Designing a nanobody against a YdhG-like protein

The target is a YdhG-like domain-containing protein from Shimia.

Target sequence: MPPKYPSDIETTIAGWPEAAKTCFHALRKVIFQTAASNSAVGTLEEVLKWGEPSFLTSQTRSGTTLRISWKPKTPDEIGVFVICRTDMLKQVRALYPEAFRYEGTRAAYLPLSHPIPEEAVAYLAMRAQTYHLETR

Starting nanobody, numbered sequentially along the chain: EVQLAESGGGLVEPGGSLRLSCAASGRTFSIVYMGWGRQAPGKQRELVATITDLGLAFYVDSVKGRFTISRDNAKNTVYLQMNSLKPEDTAVYYCNAFYKDADGRYHDSWGQGTQVTVSS

The two are predicted to dock like this:
Amino acid sequence: MPPKYPSDIETTIAGWPEAAKTCFHALRKVIFQTAASNSAVGTLEEVLKWGEPSFLTSQTRSGTTLRISWKPKTPDEIGVFVICRTDMLKQVRALYPEAFRYEGTRAAYLPLSHPIPEEAVAYLAMRAQTYHLETR
Amino acid sequence: EVQLAESGGGLVEPGGSLRLSCAASGRTFSIVYMGWGRQAPGKQRELVATITDLGLAFYVDSVKGRFTISRDNAKNTVYLQMNSLKPEDTAVYYCNAFYKDADGRYHDSWGQGTQVTVSS
């Protein structure tokens, strides 16, 4: 079972549409499961970064932050964001070119109307969670 | 430091199967993930499959459902079972390991490669 949310995360997503909350829960589950599948990553820290739910490799510092956001301007999508200025999303796109609507180098969007692409989300999570190990 | 030894390549007809193996050996190391890349003539090496040390696997779309990556932790060995092979699978297949050495440094190593040829 994924850990329960911190209360500030719970408060933040309470304002999202139900479909966005459903996608958030699914994304969160995959992100934690992916971290658990790789002993180099350790326990993830869940916090708000600039008001948005974020997942950090604070224990090991093995990777970069993943951030999940829903915005009223794109009401039918949920976004998964990387904070780095790298080609990580290019590598994810190479394996899963149709799994996300990719925007720039930082954003991967998913429609709220469909089940999340769990394998592609796991791969994005794995790349983010080991990012600093791979760029050394 | 770590040596990667591939085996199992060869010539096979379309629709056939091959099983590639790659053993990692050397001084004290810990695997983060292992996998396979391939390079066809005139093309860049592409990732085919990768597996984390605790068993989570990923595949490029073109091989999904046909190829299976697996690992034997006791032998530090990764396998690629390739079924329903197609001519477009023809390439040199390289074992990949991302690992931490005894000094705590991380390495991304590739083997020498094994040729897979799918031809009628």

Every structure and binding outcome here is a computed prediction, and nothing has been measured.

Trial 1. Problem: Does T50I+D108N outperform the starting nanobody at binding? Solution: Yes, it is predicted to, and it becomes the parent sequence. In CDR2, Thr50 grazes the target's Tyr123 and Met126, and Ile50 also brushes target Arg127. Binder Tyr33 loses its packing against Met126, while CDR3 position 108 makes no lasting contact in either form. Isoleucine may suit its largely nonpolar neighbours, but neither substitution can be credited alone.

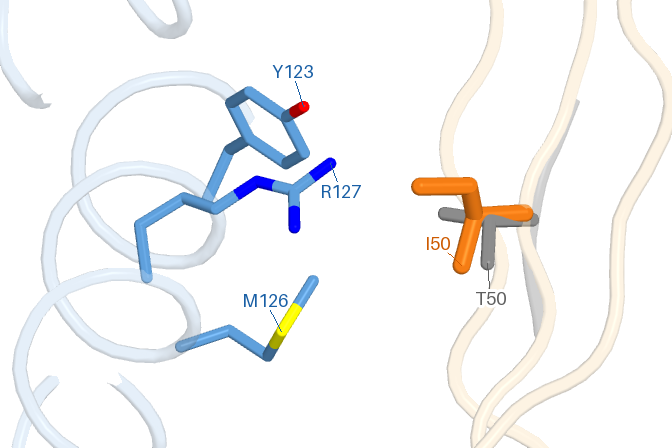
T50I beside target Tyr123, Met126 and Arg127, with the old side chain gray, the new one orange and target residues blue. In every panel, a dashed line is a polar contact in that particular model; only those that persist from model to model count as bonds in the text.

Trial 2. Problem: Does D53S+Y106N leave the target more firmly bound? Solution: No, far less firmly in the prediction, so the parent sequence stays. Asp53 in CDR2 hydrogen-bonds to the backbone and side chain of target Ser39, and Tyr106 in CDR3 rests against target Leu133. The shorter replacements may not reach these partners, though the variant cannot be placed reliably.

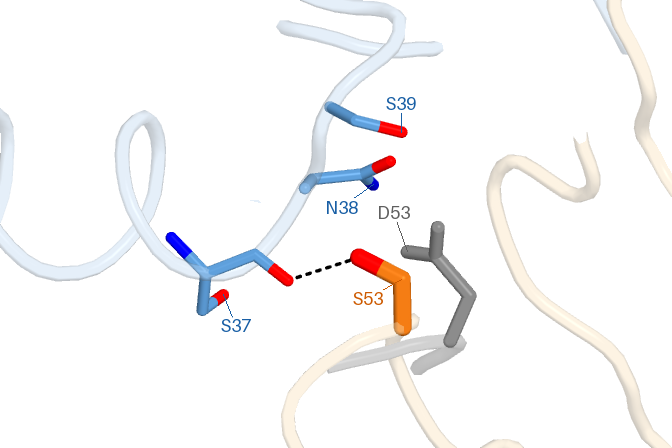
D53S beside target Ser37, Asn38 and Ser39.

Trial 3. Problem: How does Y33K+F98L affect recognition of the target? Solution: Predicted recognition suffers greatly, and the pair is dropped. Tyr33 in CDR1 hydrogen-bonds to target Arg127 and Glu134. In an altered pose, Lys33 forms a salt bridge with Glu134 but presses against the like-charged Arg127. CDR3 position 98 leaves target Leu133 and Glu134 for Gln91. Charge repulsion may contribute to the loss.

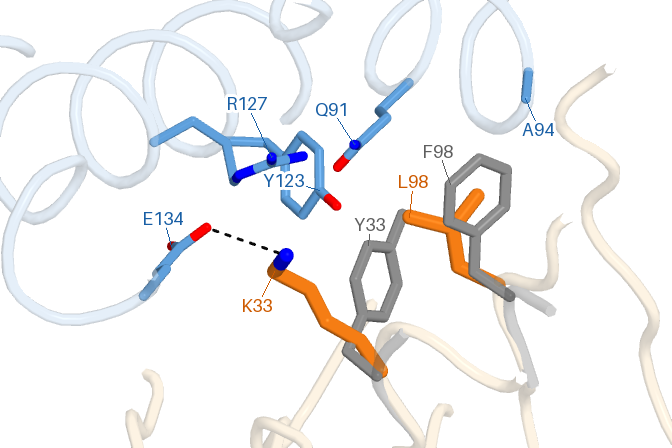
Y33K+F98L near target Gln91, Arg127 and Glu134, with the old binder laid onto the new pose.

Trial 4. Problem: Would ordering V32T give us a better binder? Solution: No, a worse one by prediction, so valine stays. Val32 in CDR1 sits against target Ala40, whereas threonine only skims it and neighbouring Asn38. Binder Tyr33 also loses its hydrogen bond to target Arg127. Threonine is close to valine in size, suggesting that a hydroxyl suits this spot less than a methyl.

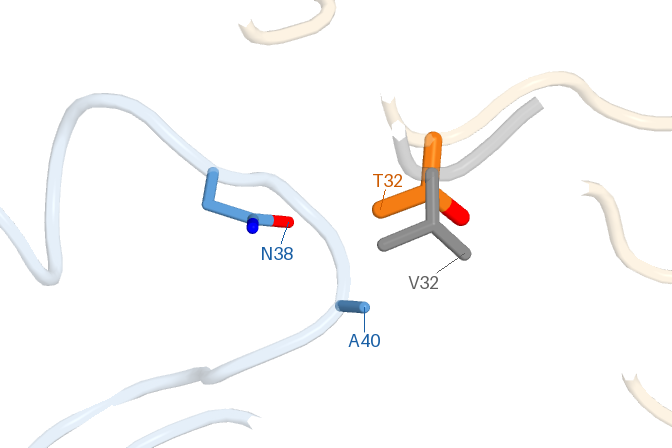
V32T beside target Asn38 and Ala40.

Trial 5. Problem: What verdict would you give V32Y? Solution: Unfavourable; predicted binding falls sharply, and the parent sequence stands. Tyrosine still meets target Ala40, and binder Val60 gains contact with target Leu95, so the contacts do not explain the fall. The ring may simply be too bulky here.

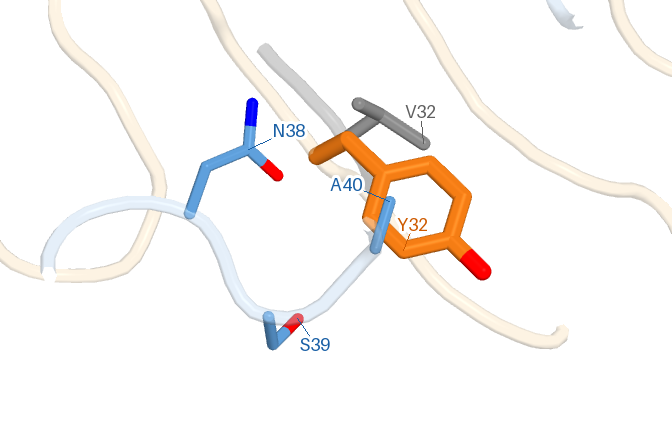
V32Y beside target Asn38, Ser39 and Ala40.

Trial 6. Problem: Will F98N let the binder engage the target more strongly? Solution: Yes, more strongly as modelled, and it joins the parent sequence. Phe98 lies against target Leu133 and Glu134, whereas Asn98 hydrogen-bonds to target His132 and the Thr130 backbone. Binder Val32 and Tyr33 settle onto Thr130, and the Val32 backbone bonds to target Asn38. These gains apparently outweigh Tyr33 losing its bond to Glu134 and binder Tyr106 leaving Leu133.

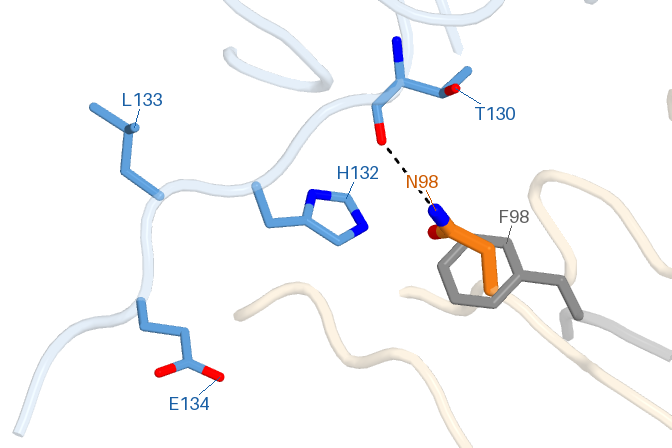
F98N beside target Thr130, His132, Leu133 and Glu134.

Trial 7. Problem: Does T28G+K100R outperform the parent sequence? Solution: Yes, it is predicted to bind better, and both substitutions are carried forward. CDR1 position 28 has no stable target contact before or after. In CDR3, Lys100 brushes target Thr60, while arginine finds no regular partner. The contacts leave this gain unexplained.

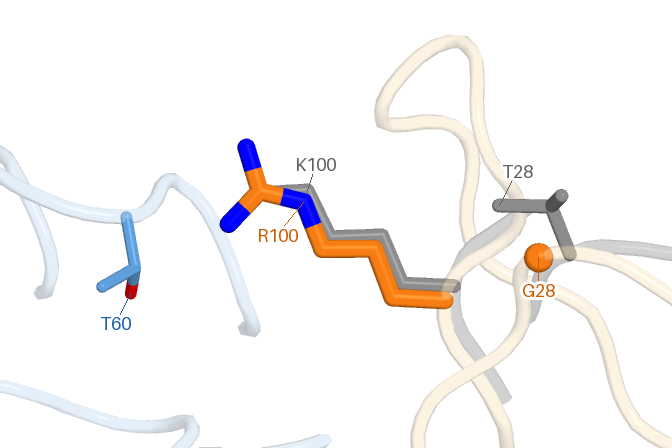
T28G+K100R, shown with target Thr60.

Trial 8. Problem: Is the target held more firmly with I50W+F58N? Solution: No, the expected hold is far weaker, and neither is kept. In CDR2, Ile50 leans on target Met126, and Phe58 covers Ala122, Tyr123 and Met126 on the target helix. The variant has no dependable pose. Tryptophan may crowd this patch, while asparagine would provide little nonpolar cover.

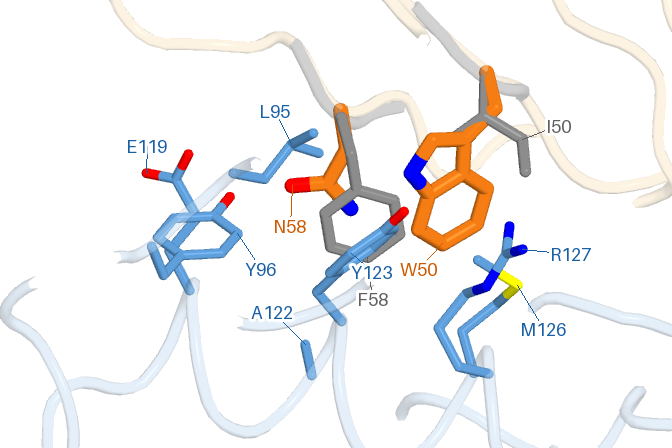
I50W+F58N laid onto the earlier pose, near target Ala122, Tyr123 and Met126.

Trial 9. Problem: What does L56Y+F58W do to recognition? Solution: Modelled recognition suffers badly, so the parent sequence stays. Leu56 in CDR2 nestles against target Thr34 and Ser37, while Phe58 occupies its helical patch. Both replacements are larger and might not fit, although no trustworthy pose emerges to confirm this.

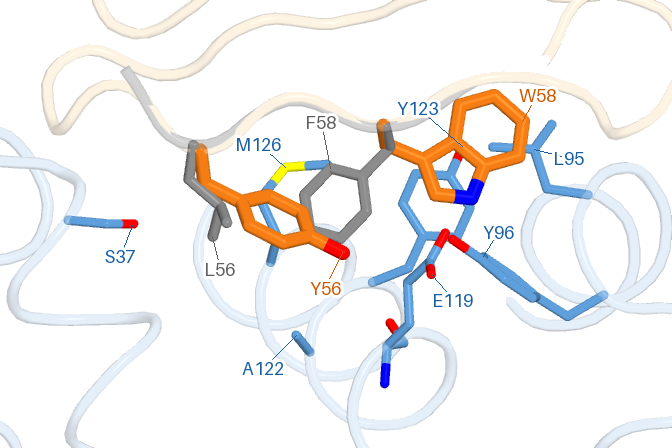
L56Y+F58W laid onto the earlier pose, near target Ser37, Ala122, Tyr123 and Met126.

Trial 10. Problem: Would F58D+Y59Q give us a better binder than we have now? Solution: No, a far worse one in the prediction, and it is set aside. Binder Tyr59 only grazes target Leu95, but Asp58 would bring a charge to the hydrophobic patch that phenylalanine covers. That is a plausible cost, though the variant's placement is uncertain and either substitution could contribute.

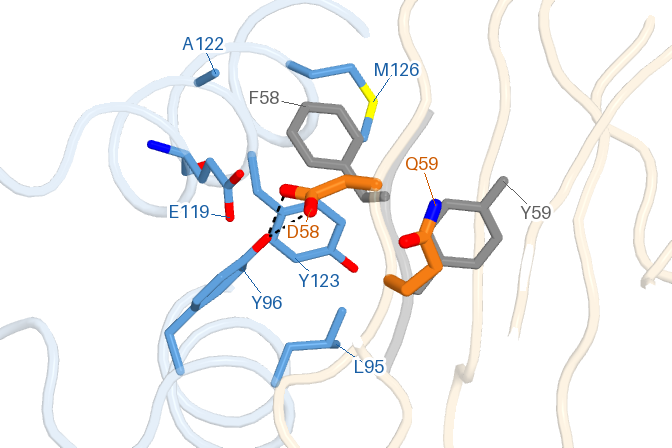
F58D+Y59Q beside target Leu95, Ala122, Tyr123 and Met126.

Trial 11. Problem: What is your verdict on F58M? Solution: Unfavourable; computed binding drops steeply, and phenylalanine stays. Methionine still touches target Ala122, Tyr123 and Met126, and adds Glu119. New contacts appear elsewhere, but binder Val32 and Tyr33 leave target Thr130, and Val32 loses its bond to target Asn38. A flexible chain may seat the binder less well than a flat ring.

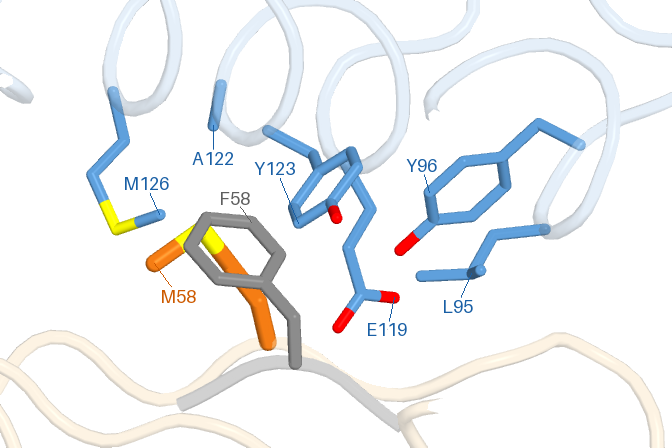
F58M beside target Glu119, Ala122, Tyr123 and Met126.

Trial 12. Problem: Will I50D make the binder engage more strongly? Solution: No, less strongly by prediction, so isoleucine remains. Aspartate trades packing against target Met126 for contact and a hydrogen bond with target Tyr123, plus a salt bridge to target Arg127. These may not repay the cost of stripping water from a charged group.

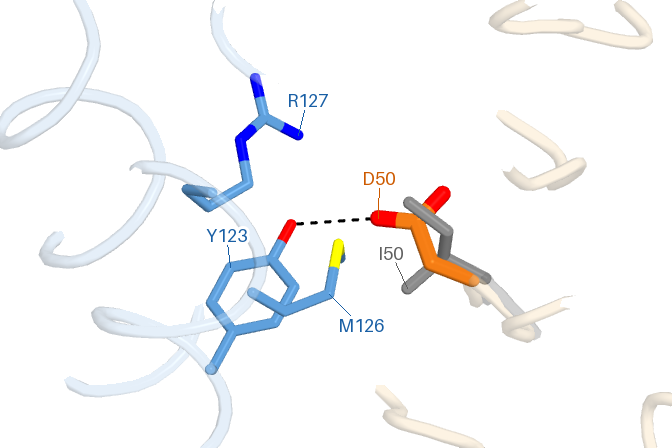
I50D beside target Tyr123, Met126 and Arg127.

Trial 13. Problem: Does F58Y outperform the parent sequence at binding? Solution: No, it is predicted to underperform by a wide margin and is dropped. Tyrosine adds only a hydroxyl to the ring lying on target Ala122, Tyr123 and Met126, yet no reliable complex results. The site may lack room or a partner for that polar group.

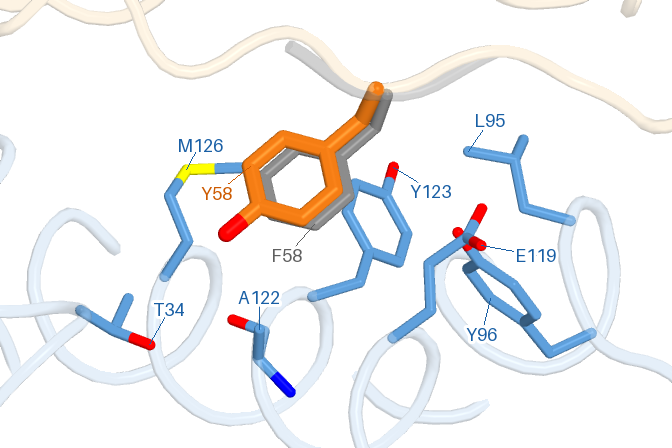
F58Y laid onto the earlier pose, near target Ala122, Tyr123 and Met126.

Trial 14. Problem: Does D53S+L54Y leave the target bound more firmly? Solution: No, far less firmly as modelled, and the parent sequence stands. Binder Asp53 lies against target Asn38 and bonds to Ser39, while binder Leu54 touches target Ser37 and pairs with it backbone to backbone. The variant's position is unresolved, but the substitutions may disturb this close CDR2 fit.

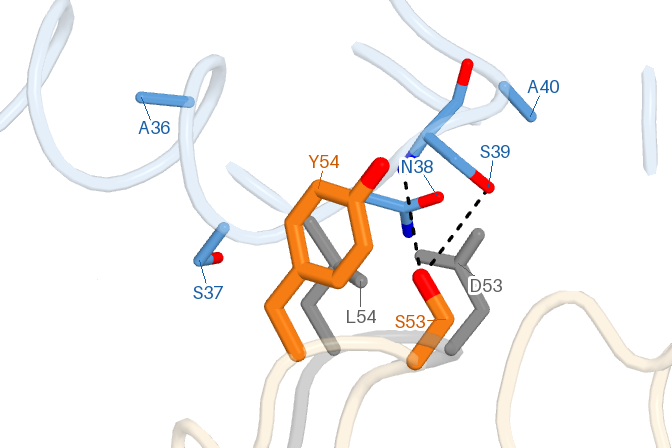
D53S+L54Y beside target Ser37, Asn38 and Ser39.

Trial 15. Problem: How does recognition respond to Y33P+T52Y? Solution: It suffers severely in the prediction, and neither is retained. Binder Tyr33 rests on target Met126 and Thr130, while Thr52 in CDR2 bonds to the target's Ser37 backbone and touches Asn38. Proline could distort CDR1 and tyrosine could crowd CDR2, but there is no credible pose to check.

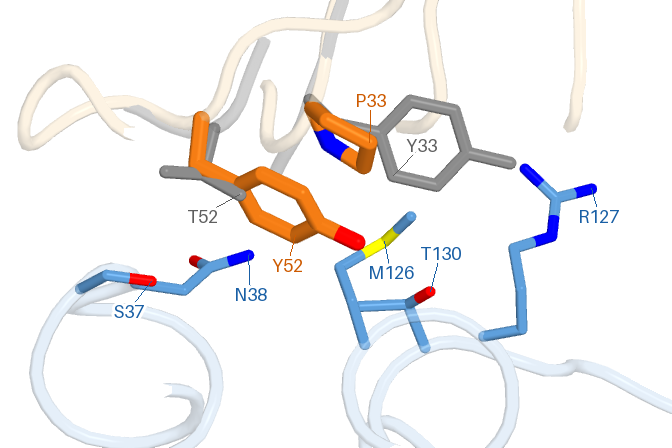
Y33P+T52Y laid onto the earlier pose, near target Ser37, Asn38, Met126 and Thr130.

Trial 16. Problem: Would ordering N98L+Y106R get us a better binder? Solution: No, a much worse one is expected, so the parent sequence stays. Leu98 exchanges asparagine's hydrogen bonds to target Thr130 and His132 for packing against Leu133 and Glu134. Tyr106 bonds to the target's Thr60 backbone and lies against Arg61, Ser62 and His132, whereas arginine bonds to the His132 backbone and touches Leu133. Binder Val32 and Tyr33 also leave Thr130. The resemblance to the contacts before F98N suggests that its benefit is undone, though both substitutions may matter.

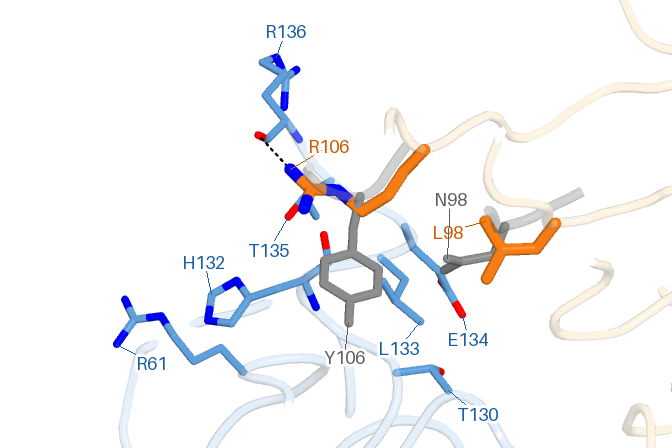
N98L+Y106R beside target Arg61, Thr130, His132, Leu133 and Glu134.

Trial 17. Problem: How would you judge F58Y+Y59H? Solution: Unfavourable; predicted binding goes far down, and the pair is discarded. The variant cannot be positioned with confidence. Histidine at binder position 59, where tyrosine only skims target Leu95, evidently does not offset the cost of F58Y.

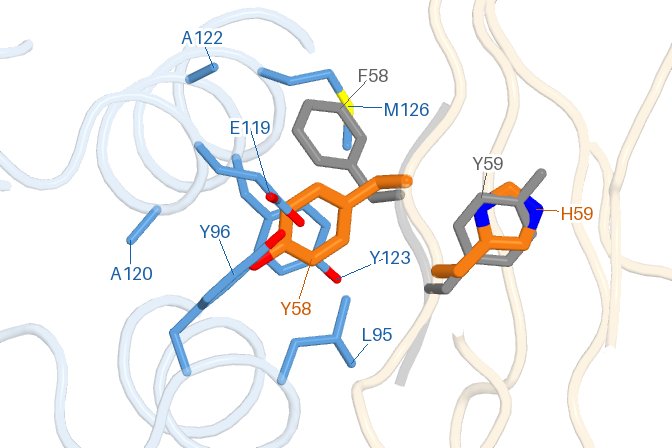
F58Y+Y59H laid onto the earlier pose, near target Leu95, Ala122, Tyr123 and Met126.

Trial 18. Problem: Will D53S+Y106R let the binder engage more strongly? Solution: No, far less strongly by computation, and the parent sequence is unchanged. Binder Asp53 holds target Asn38 and Ser39, while binder Tyr106 spans the target's Thr60 loop and His132. Replacing both may loosen two separate footholds, though the new contacts cannot be reliably modelled.

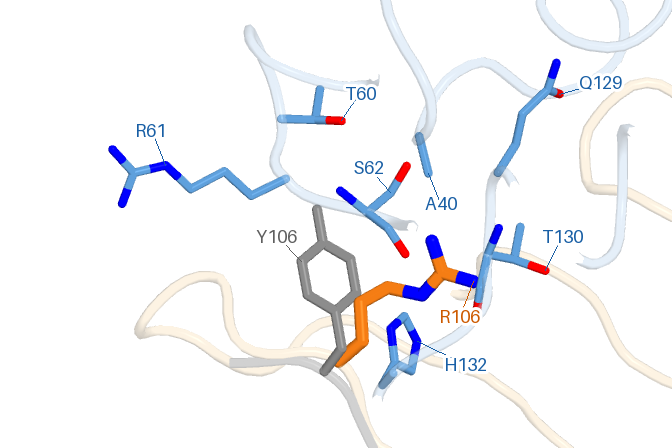
Y106R laid onto the earlier pose, near target Thr60, Arg61, Ser62 and His132.

The best design comes from trial 7. It carries T28G+T50I+F98N+K100R+D108N, has a confidently modelled interface, and is predicted to bind far better than the starting nanobody.

Final sequence: EVQLAESGGGLVEPGGSLRLSCAASGRGFSIVYMGWGRQAPGKQRELVAIITDLGLAFYVDSVKGRFTISRDNAKNTVYLQMNSLKPEDTAVYYCNANYRDADGRYHNSWGQGTQVTVSS

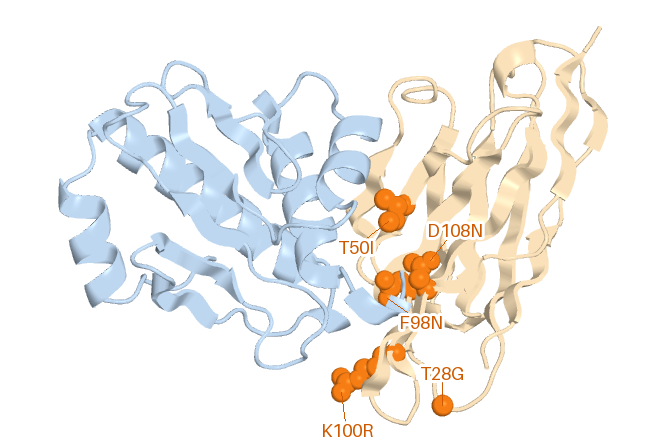
The final complex, with the target pale blue, the binder pale orange and side chains that differ from the start as orange spheres.

What does this target want from a binder? The predictions favour nonpolar cover for the target helix bearing Ala122, Tyr123 and Met126. Binder position 58 prefers phenylalanine even to methionine or tyrosine, and position 50 prefers isoleucine to aspartate. They also favour a compact, nonpolar Val32 against target Ala40, and the small amide of Asn98 for hydrogen bonds to target Thr130 and His132.

Around these, binder Thr52 and Asp53 supply short polar side chains, and Leu54 and Leu56 aliphatic packing, along the target stretch from Thr34 to Ser39. The binder's aromatic Tyr33 and Tyr106 meet target Thr130 and the Thr60 loop, respectively. These positions are changed only in pairs, so their individual needs are less certain. Framework Leu47, against target Leu95 and Tyr123, and framework Lys64, paired with target Glu119, remain untested.

The predictions argue against bulk or a hydroxyl at binder position 32, a negative charge at 50, a large hydrophobic side chain at 98, and giving up the plain phenyl ring at 58, even when a replacement offers new contacts.